Designing a minibinder for the tail assembly chaperone of Faecalibaculum rodentium

The site on this target poses a mixed chemical problem. One side is a strand with greasy residues (Val35, Ile37, Pro38) flanked by polar ones. The other is helical, where small alanines sit among lysines, glutamates and an exposed tyrosine, Tyr125. A binder has to cover the greasy parts without stranding charge, and meet the charged parts without losing fit. The target is a tail assembly chaperone, a type of protein that helps build phage tails, and the sequence used may be only one domain of it. The binder is a 79-residue helical minibinder.

Nothing here has been tested at the bench: the structures, and every statement about binding, come from a model's predictions.

Target sequence: MELIINEHPYNFRFGVGFLKDIQGRYKETSGNLTVQIPAGFKYQLAGMLDGDITALADILLTANKTETKRITPTELYGYLDDENTDIDVLVAEVVDFLSRANACKSLTKQVLEGIEKAKEEAKRYEEMKANKN

Starting binder sequence: SKEEEEIAAVYAKYGKSPRRAVLLSEVGIEALILLLKVEEGEEVSEEEVKKLKKNAAKNPEYESLVLKIAEEIEKEMNQ

The predicted pose of the binder on its target:
């Protein structure tokens, strides 16, 4: 995947190195209870899909770490902050590359299917509850 | 039934957000039922936590994540 940022081409590779390096932790707060679970790739992909731009930034920075030309966090954040950058298009492009990458495509498929299944079950149980009333 | 209500509560909280859906997929419904009990102030017995830990071994792919949840519930119980 290639992006032109401040007139410089940067490459982003979703390979084995990316999977080993990508960090993320699920944090859930339930009353006074906080659960922190290392989830790595799946957590960051889910965050990007949920609109967390910092998850998108972490994915891109981590995918660039294996490349010869490194982007700085400051340059990347500036690109993501730019009002002319279409974040929705960028997220869709990243998902497309993740879905085709040998290292990531199986896990990406699992995440996307799991999200859709959970939405369908949530809707089903809401409908069952409404029909009891 | 009470079981159907507990399952429905889990999906109402965890089924609509991508991050929560990933957690549900990774740890399973039984772990999240107990997390919800803790949140709502319902008692969770040591037997329920021990059963969760025992059942985690039946699913080796997710065992470590489920055991971490059981440990966090135990920390809350010991306050």
């Amino acid at each position: 995947m290639e992006l032109i940022i401040n007139e410089h081409p940067y490459n982003f590779r979703f390979g084995v190195g990316f999977l080993k390096d990508i960090q993320g932790r699920y944090k859930e707060t339930s009353g006074n209870l906080t659960v922190q679970i290392p989830a790595g790739f799946k957590y960051q992909l889910a965050g990007m899909l949920d609109g967390d731009i910092t998850a998108l930034a972490d994915i891109l920075l981590t995918a660039n770490k294996t490349e010869t030309k490194r982007i700085t966090p400051t340059e990347l954040y500036g690109y993501l902050d730019d009002e002319n950058t279409d974040i929705d298009v960028l997220v869709a492009e990243v998902v497309d590359f993740l879905s085709r990458a040998n290292a990531c495509k199986s896990l990406t498929k699992q995440v996307l299917e799991g999200i859709e299944k959970a939405k369908e079950e949530a809707k089903r149980y809401e409908e069952m509850k409404a029909n009891k009333n | 039934s009470k079981e159907e209500e507990e399952i429905a509560a889990v999906y109402a909280k965890y089924g609509k957000s991508p991050r929560r859906a990933v957690l549900l997929s990774e740890v399973g419904i039984e772990a999240l039922i107990l997390l919800l009990k803790v949140e709502e102030g319902e008692e969770v017995s040591e037997e329920e936590v021990k059963k969760l830990k025992k059942n985690a071994a039946k699913n080796p792919e997710y065992e470590s994540l489920v055991l971490k949840i059981a440990e966090e519930i135990e920390k809350e119980m010991n306050q």

The starting binder is the first current lead. Each trial changes the current lead, and its mutations are kept only if the result replaces it.

Trial 1. The mutations are glutamate in place of Arg20, glutamine in place of Glu26 and phenylalanine in place of Leu65. Predicted affinity falls sharply, and the lead stays. In the lead, binder Arg20 (helix 2) pairs with target Glu28, Glu26 (helix 3) pairs with target Lys42, and Leu65 (helix 5) rests against target Ile37. The model finds no trustworthy placement for the variant. Glutamate at 20 would put like charges together near Glu28, a plausible contributor, but the three effects cannot be separated.

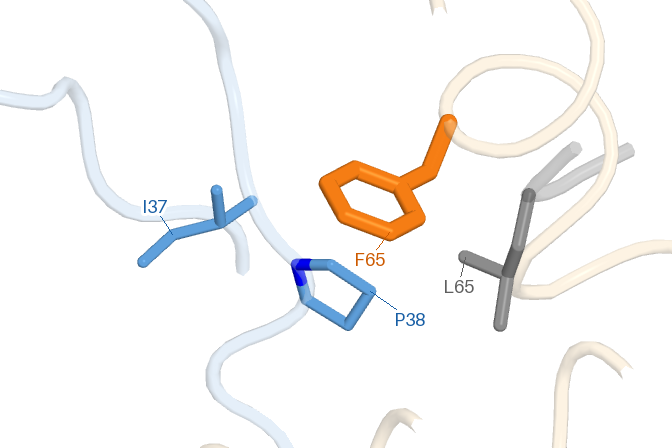
Phenylalanine in place of Leu65, with target Ile37 and Pro38; the old side chain is gray, the new one orange and the target blue. Each close-up shows one of several predicted models, with close polar atoms joined by dashes; the discussion ignores those that don't recur across predictions.

Trial 2. Here lysine replaces Tyr11, isoleucine replaces Pro18, alanine replaces Leu65 and arginine replaces Lys68. This set is expected to hurt badly, so none of it is kept. Binder Tyr11 (helix 1) lies on target Glu121, Ala122 and Tyr125, while Pro18, at the start of helix 2, sits against Ala46, Leu49, Asp50 and Ile115. Leu65 covers Ile37, and Lys68 only grazes Gln36. Binding is again modelled without a reliable pose. Trimming Leu65 to alanine probably gives up greasy cover, though its share of the loss is unknown.

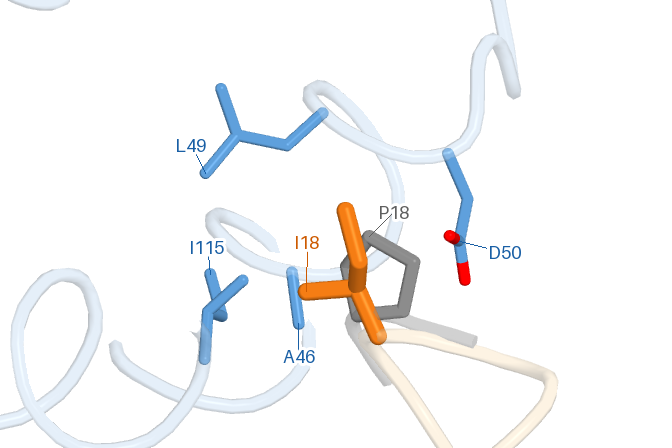
Isoleucine in place of Pro18, beside target Ala46, Leu49, Asp50 and Ile115.

Trial 3. The mutations are glutamate in place of Ile7, glycine in place of Arg20 and lysine in place of Ser64. Predicted affinity rises, and all three are carried forward. On helix 1, Ile7 packs against target Tyr125; Glu7 keeps that packing and adds a hydrogen bond to the same tyrosine. Gly20 gives up the salt bridge to target Glu28, and Lys64 makes no lasting contact. The polar partner for Tyr125 may explain the gain, but no variant isolates it.

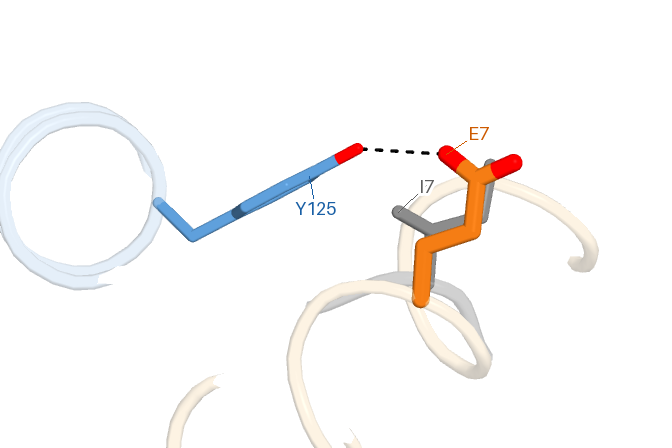
Glutamate in place of Ile7, next to target Tyr125.

Trial 4. Leucine goes in place of Tyr11, tyrosine in place of Glu39 and asparagine in place of Gln79. The model expects a large loss, and the current lead is unchanged. Leu11 still packs on target Glu121, Ala122 and Tyr125. On helix 3, Glu39 sits near the like charge of target Glu28; Tyr39 keeps its packing on Ser30, adds Leu33 and makes a backbone hydrogen bond to Ser30. Asn79 loses only a faint touch on Asn32. These contacts do not account for so large a drop.

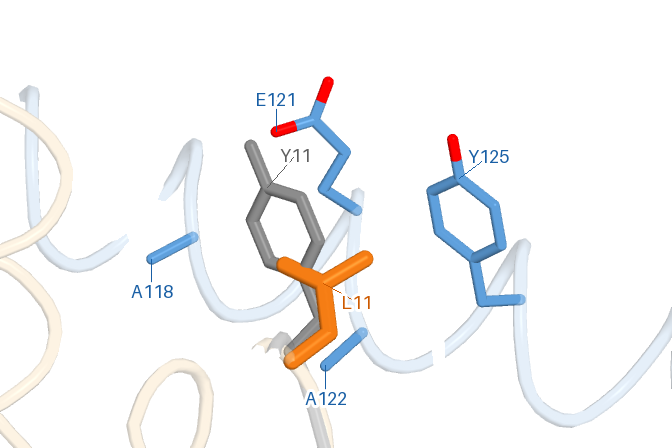
Leucine in place of Tyr11, with target Ala118, Glu121, Ala122 and Tyr125.

Trial 5. The mutations are leucine in place of Ala9, aspartate in place of Glu26, valine in place of Gly28 and glutamate in place of Lys50. Together they are expected to help, and they join the current lead. The binder shifts on the target. Leu9 (helix 1) now packs on Tyr125, which Ala9 did not reach, while Glu7 lets go of that tyrosine. Asp26 loses the salt bridge to target Lys42, but binder Glu5 gains one to Lys132. Val28 and Glu50 touch nothing steadily. The larger greasy side chain at 9 may contribute, but the shift involves the whole binder.

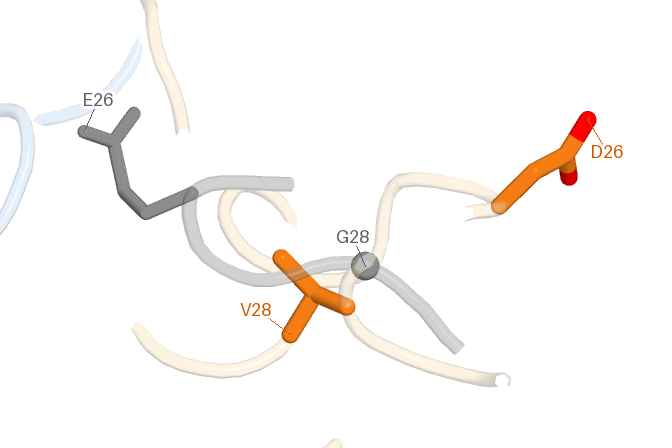
Aspartate in place of Glu26 and valine in place of Gly28, with the old binder laid onto the new pose and no target residue close enough to be drawn.

Trial 6. Glycine replaces Leu23 and phenylalanine replaces Leu65. Predicted affinity drops steeply; neither mutation is kept. Leu23 (helix 2) packs on target Pro38 and Tyr43, whereas Gly23 has no side chain to do so and merely grazes Ile37. Phe65 leaves Pro38 for Leu33 and Val35. Nearby, binder Val22 loses its packing on Lys42 and Tyr43. Lost greasy cover at 23 is a likely factor, without being isolated from the change at 65.

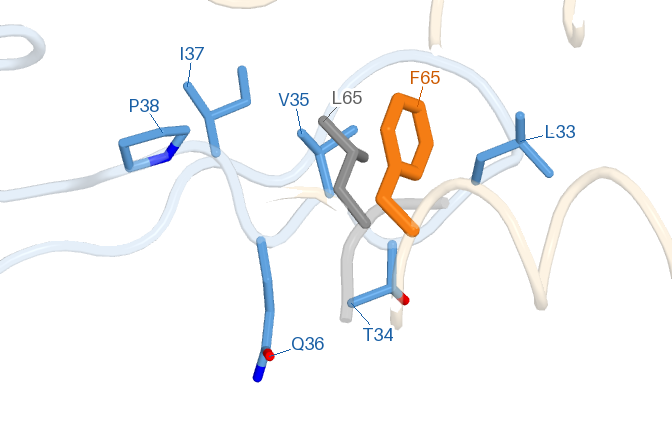
Phenylalanine in place of Leu65, along target Leu33, Thr34, Val35, Gln36, Ile37 and Pro38.

Trial 7. Lysine goes in place of Tyr11 and phenylalanine in place of Pro18. The pair is expected to hurt greatly, and the lead stands. Tyr11 packs on target Ala118 and Glu121, and Pro18 on Ala46, Asp50 and Ile115. The variant has no dependable predicted pose, so its new contacts cannot be read. Phenylalanine is much bulkier than proline and may not fit beside Ala46, but lysine at 11 could be equally to blame.

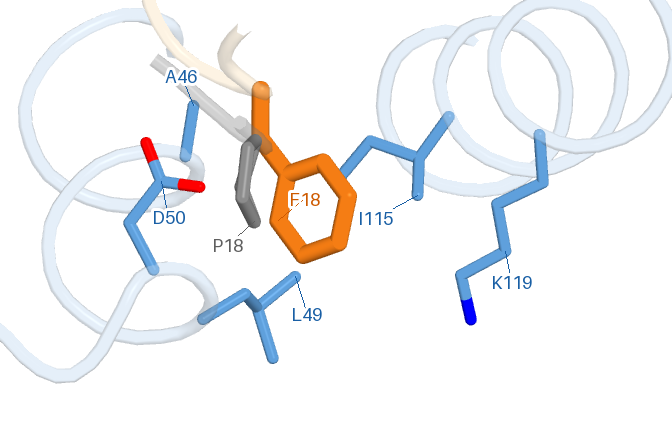
Phenylalanine in place of Pro18, near target Ala46, Leu49, Asp50, Ile115 and Lys119.

Trial 8. The mutations are lysine in place of Val22 and phenylalanine in place of Leu65. A large fall in predicted affinity follows, and both are dropped. Val22, on helix 2, packs on target Lys42, Tyr43, Ala46 and Val111, while Leu65 covers Pro38. The model cannot place the variant with confidence. A lysine at 22 would bring positive charge towards Lys42 and into a partly greasy pocket, which plausibly disfavors it.

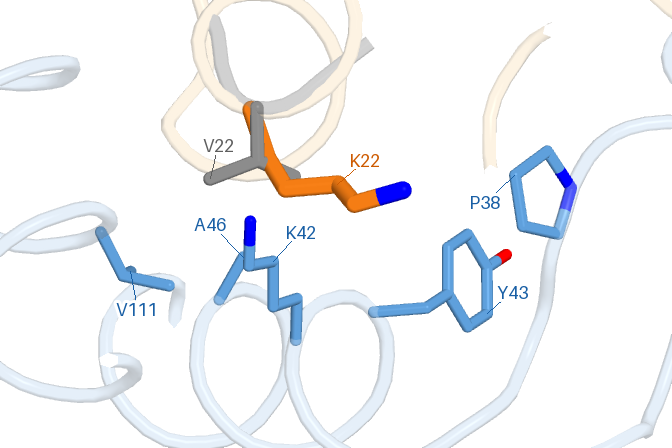
Lysine in place of Val22, with target Pro38, Lys42, Tyr43, Ala46 and Val111.

Trial 9. Lysine replaces Arg19 and phenylalanine replaces Val22. The prediction is much weaker binding, so the lead remains. Arg19 (helix 2) forms a salt bridge with target Asp52, a hydrogen bond with Gln44, and packing on Tyr43, Ala46 and Gly47. Lys19 keeps the salt bridge but loses the hydrogen bond and the contact with Ala46. Phe22 gains Pro38 and loses Val111, while binder Leu23 slips off Pro38 and Tyr43. The larger ring at 22 may be crowding its neighbors, though the two mutations cannot be told apart.

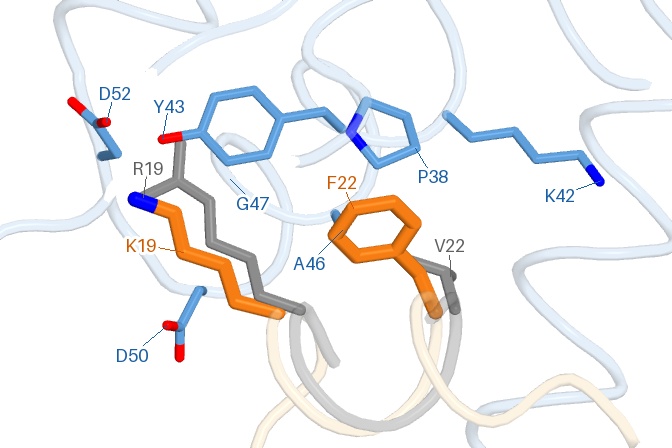
Lysine in place of Arg19 and phenylalanine in place of Val22, around target Pro38, Lys42, Tyr43, Ala46, Gly47, Asp50 and Asp52.

Trial 10. Leucine goes in place of Glu5, glutamine in place of Glu61 and glycine in place of Leu65. The combination is expected to hurt badly and is set aside. Glu5 pairs with target Lys132, Glu61 (helix 5) packs on Pro38 and makes a backbone hydrogen bond to Tyr26, and Leu65 also packs on Pro38. No convincing pose is predicted for the variant. Leucine cannot replace the charge pairing at 5, and glycine cannot supply the greasy cover at 65; either could matter.

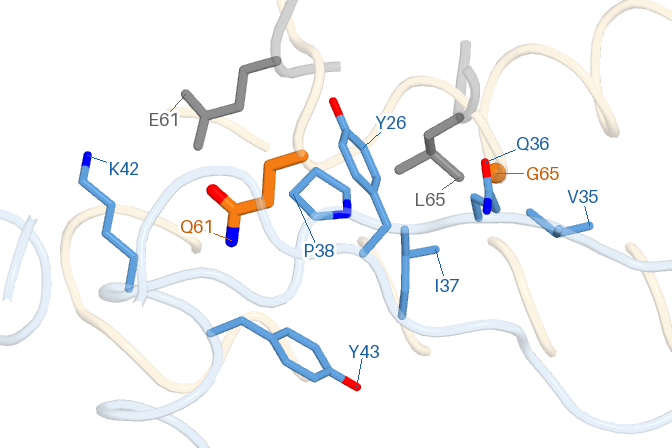
Glutamine in place of Glu61 and glycine in place of Leu65, laid onto the earlier design's pose, with target Tyr26, Val35, Gln36, Ile37, Pro38, Lys42 and Tyr43.

Trial 11. The mutations are glutamate in place of Leu9, asparagine in place of Lys16 and lysine in place of Val22. Predicted affinity collapses, leaving the lead as it was. Leu9 packs on target Tyr125, Lys16 has no steady partner, and Val22 fills the space among Lys42, Tyr43, Ala46 and Val111. The model loses its confident placement. As in Trial 8, lysine near Lys42 is a reasonable suspect, but it is again accompanied by other changes.

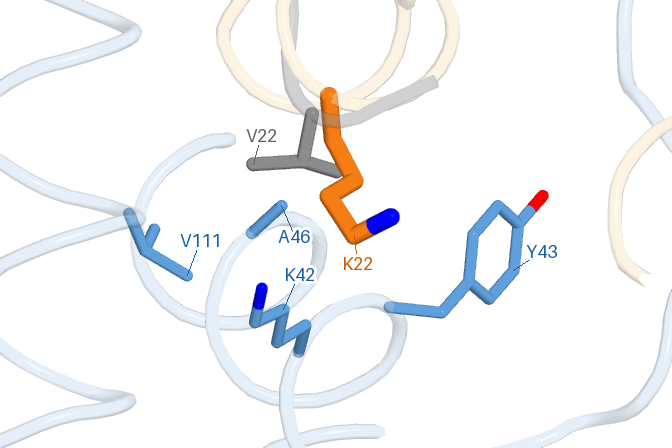
Lysine in place of Val22, facing target Lys42, Tyr43, Ala46 and Val111.

Trial 12. Histidine replaces Glu7, isoleucine replaces Ala8 and alanine replaces Leu65. The set is expected to hurt strongly, and none of it is kept. His7 loses a slight touch on target Lys117. Ile8 keeps Tyr125 and adds Arg124, so contact grows there. Ala65, however, no longer reaches Pro38, and binder Val22 and Leu23 both lose Tyr43. The shorter side chain at 65 probably leaves the strand less covered.

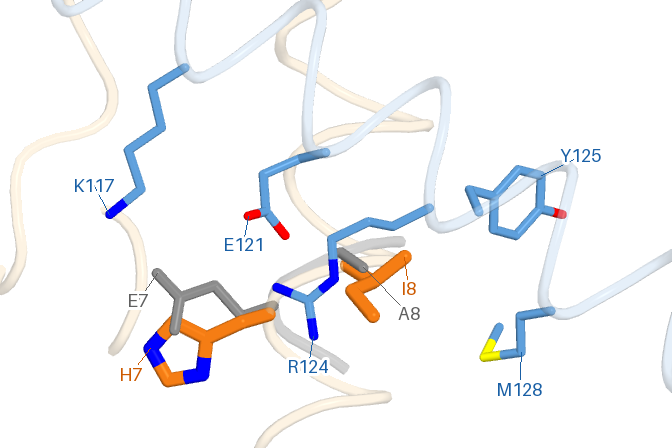
Isoleucine in place of Ala8 and histidine in place of Glu7, near target Lys117, Glu121, Arg124, Tyr125 and Met128.

Trial 13. Threonine goes in place of Ala12, isoleucine in place of Arg19 and glutamine in place of Lys64. The predicted loss is large, and the lead holds. Thr12 still packs on target Ala122 and Tyr125. Ile19 keeps Tyr43, Ala46 and Gly47 but loses Asp52 and Gln44, and Gln64 keeps only a weak touch on Gln36. An uncharged side chain cannot form a salt bridge with Asp52, which may be part of the cost.

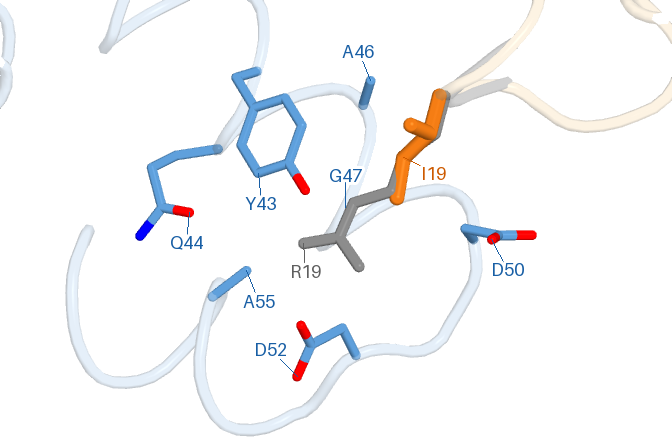
Isoleucine in place of Arg19, with target Tyr43, Gln44, Ala46, Gly47, Asp50, Asp52 and Ala55.

Trial 14. The mutations are alanine in place of Pro18 and aspartate in place of Glu61. Predicted affinity is essentially unchanged, so the current lead is retained. Ala18 still packs on target Ala46 and Ile115, and its backbone hydrogen-bonds to Asp50. Asp61 has only light contact with Tyr26 and Pro38, losing the backbone hydrogen bond of Glu61. The small side chain at 18 seems tolerated, although gains and losses could be offsetting each other.

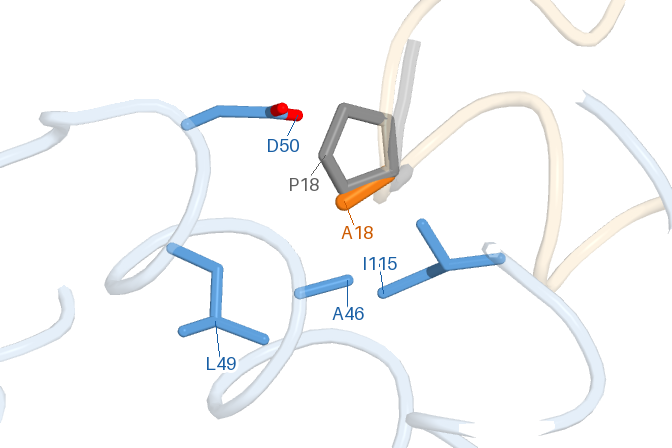
Alanine in place of Pro18, with target Ala46, Leu49, Asp50 and Ile115.

Trial 15. Glutamine replaces Ala12 and valine replaces Pro60. Together they are expected to hurt severely, and the lead is unchanged. Gln12 keeps the packing of Ala12 on target Ala122 and Tyr125. Val60, on helix 5, loses the backbone hydrogen bond that Pro60 makes to Tyr26. That loss may matter, but alone it hardly explains the size of the fall.

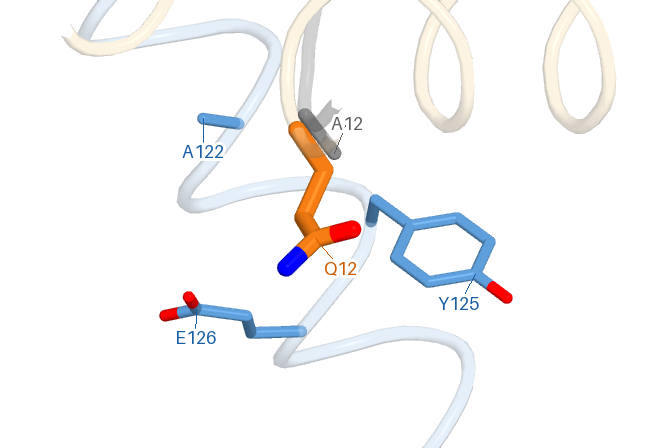
Glutamine in place of Ala12, beside target Ala122, Tyr125 and Glu126.

Trial 16. Tyrosine goes in place of Ala8 and tryptophan in place of Pro18. Predicted affinity falls a long way, and neither mutation survives. Yet contacts increase: Tyr8 adds target Glu121 and Arg124 to Tyr125, and Trp18 adds Leu49, Val111 and Leu112 to the old partners of Pro18. More contact does not mean better predicted binding here; the bulk of the two rings may carry a cost that the contacts do not show.

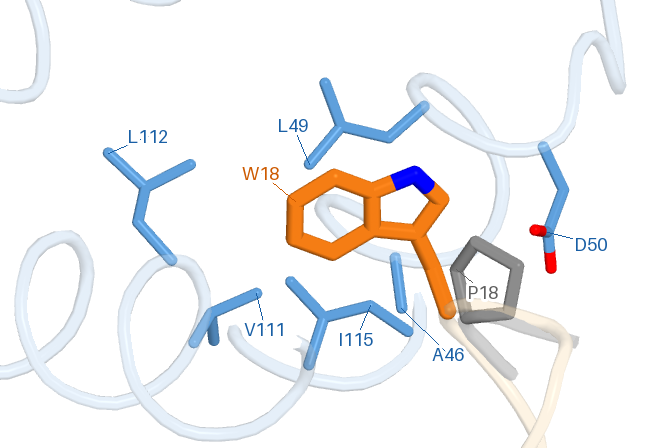
Tryptophan in place of Pro18, among target Ala46, Leu49, Asp50, Val111, Leu112 and Ile115.

Trial 17. The mutations are leucine in place of Glu3 and arginine in place of Leu9. They are expected to help, and both enter the current lead. Leu3 makes no steady contact with the target. Arg9 still packs on Tyr125, as Leu9 did. Elsewhere, binder Leu23 gains Ile37, Leu65 gains Val35 and Glu72 gains Leu33. Arginine's positive charge may suit the acidic residues near Tyr125, but the contacts do not settle which mutation brings the gain.

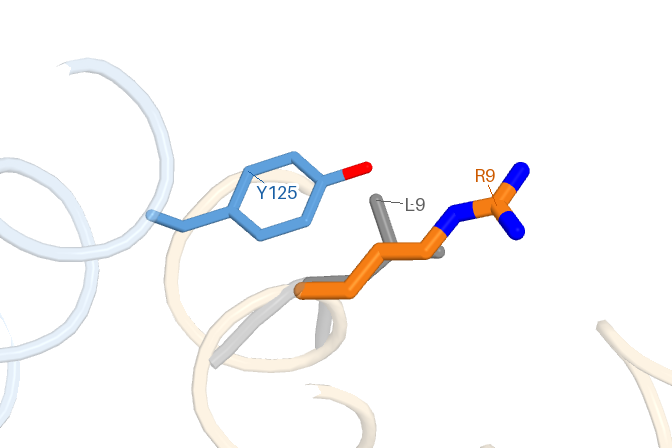
Arginine in place of Leu9, against target Tyr125.

The overall best is the lead from Trial 17, whose predicted affinity is far above that of the starting binder.

Final binder sequence: SKLEEEEARVYAKYGKSPRGAVLLSDVVIEALILLLKVEEGEEVSEEEVEKLKKNAAKNPEYEKLVLKIAEEIEKEMNQ

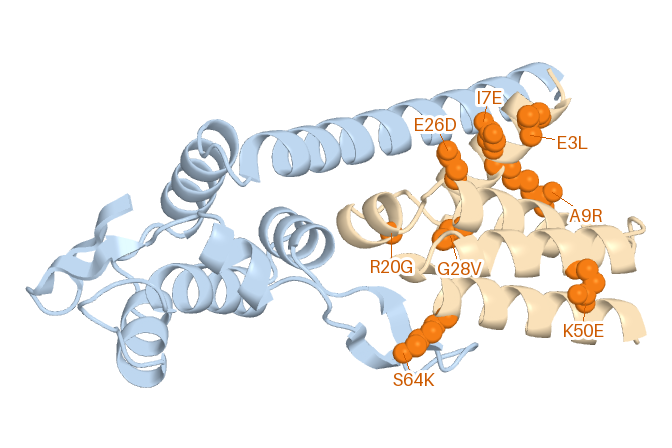
The whole final complex, with the target pale blue, the binder pale orange and the side chains that differ from the start shown as orange spheres.

What this target wants from a binder

The predictions favor a binder that fits closely over one that simply touches more. On helix 2, position 18 wants something small against Ala46 and Ile115: proline serves, alanine appears tolerated, and isoleucine, phenylalanine and tryptophan occur only in losing combinations. Position 22 favors valine; lysine and phenylalanine both accompany large losses. Arginine at 19 is the safest choice facing Asp52, and leucine at 23 suits Pro38 and Tyr43.

On helix 5, leucine at 65 is best kept over the strand, since phenylalanine, alanine and glycine all appear in failed sets. Pro60 and Glu61 offer backbone hydrogen bonds to Tyr26, though aspartate at 61 may be acceptable. On helix 1, keep Tyr11 and the small Ala8 and Ala12, and let Glu5 meet Lys132. Position 9 can use leucine or arginine against Tyr125, while glutamate there has appeared only in a losing set.

Avoid lysine beside Lys42, oversized side chains near Ala46, and gaps over the strand. Most of these mutations were tried in company, so each lesson is a predicted preference, not a proven rule.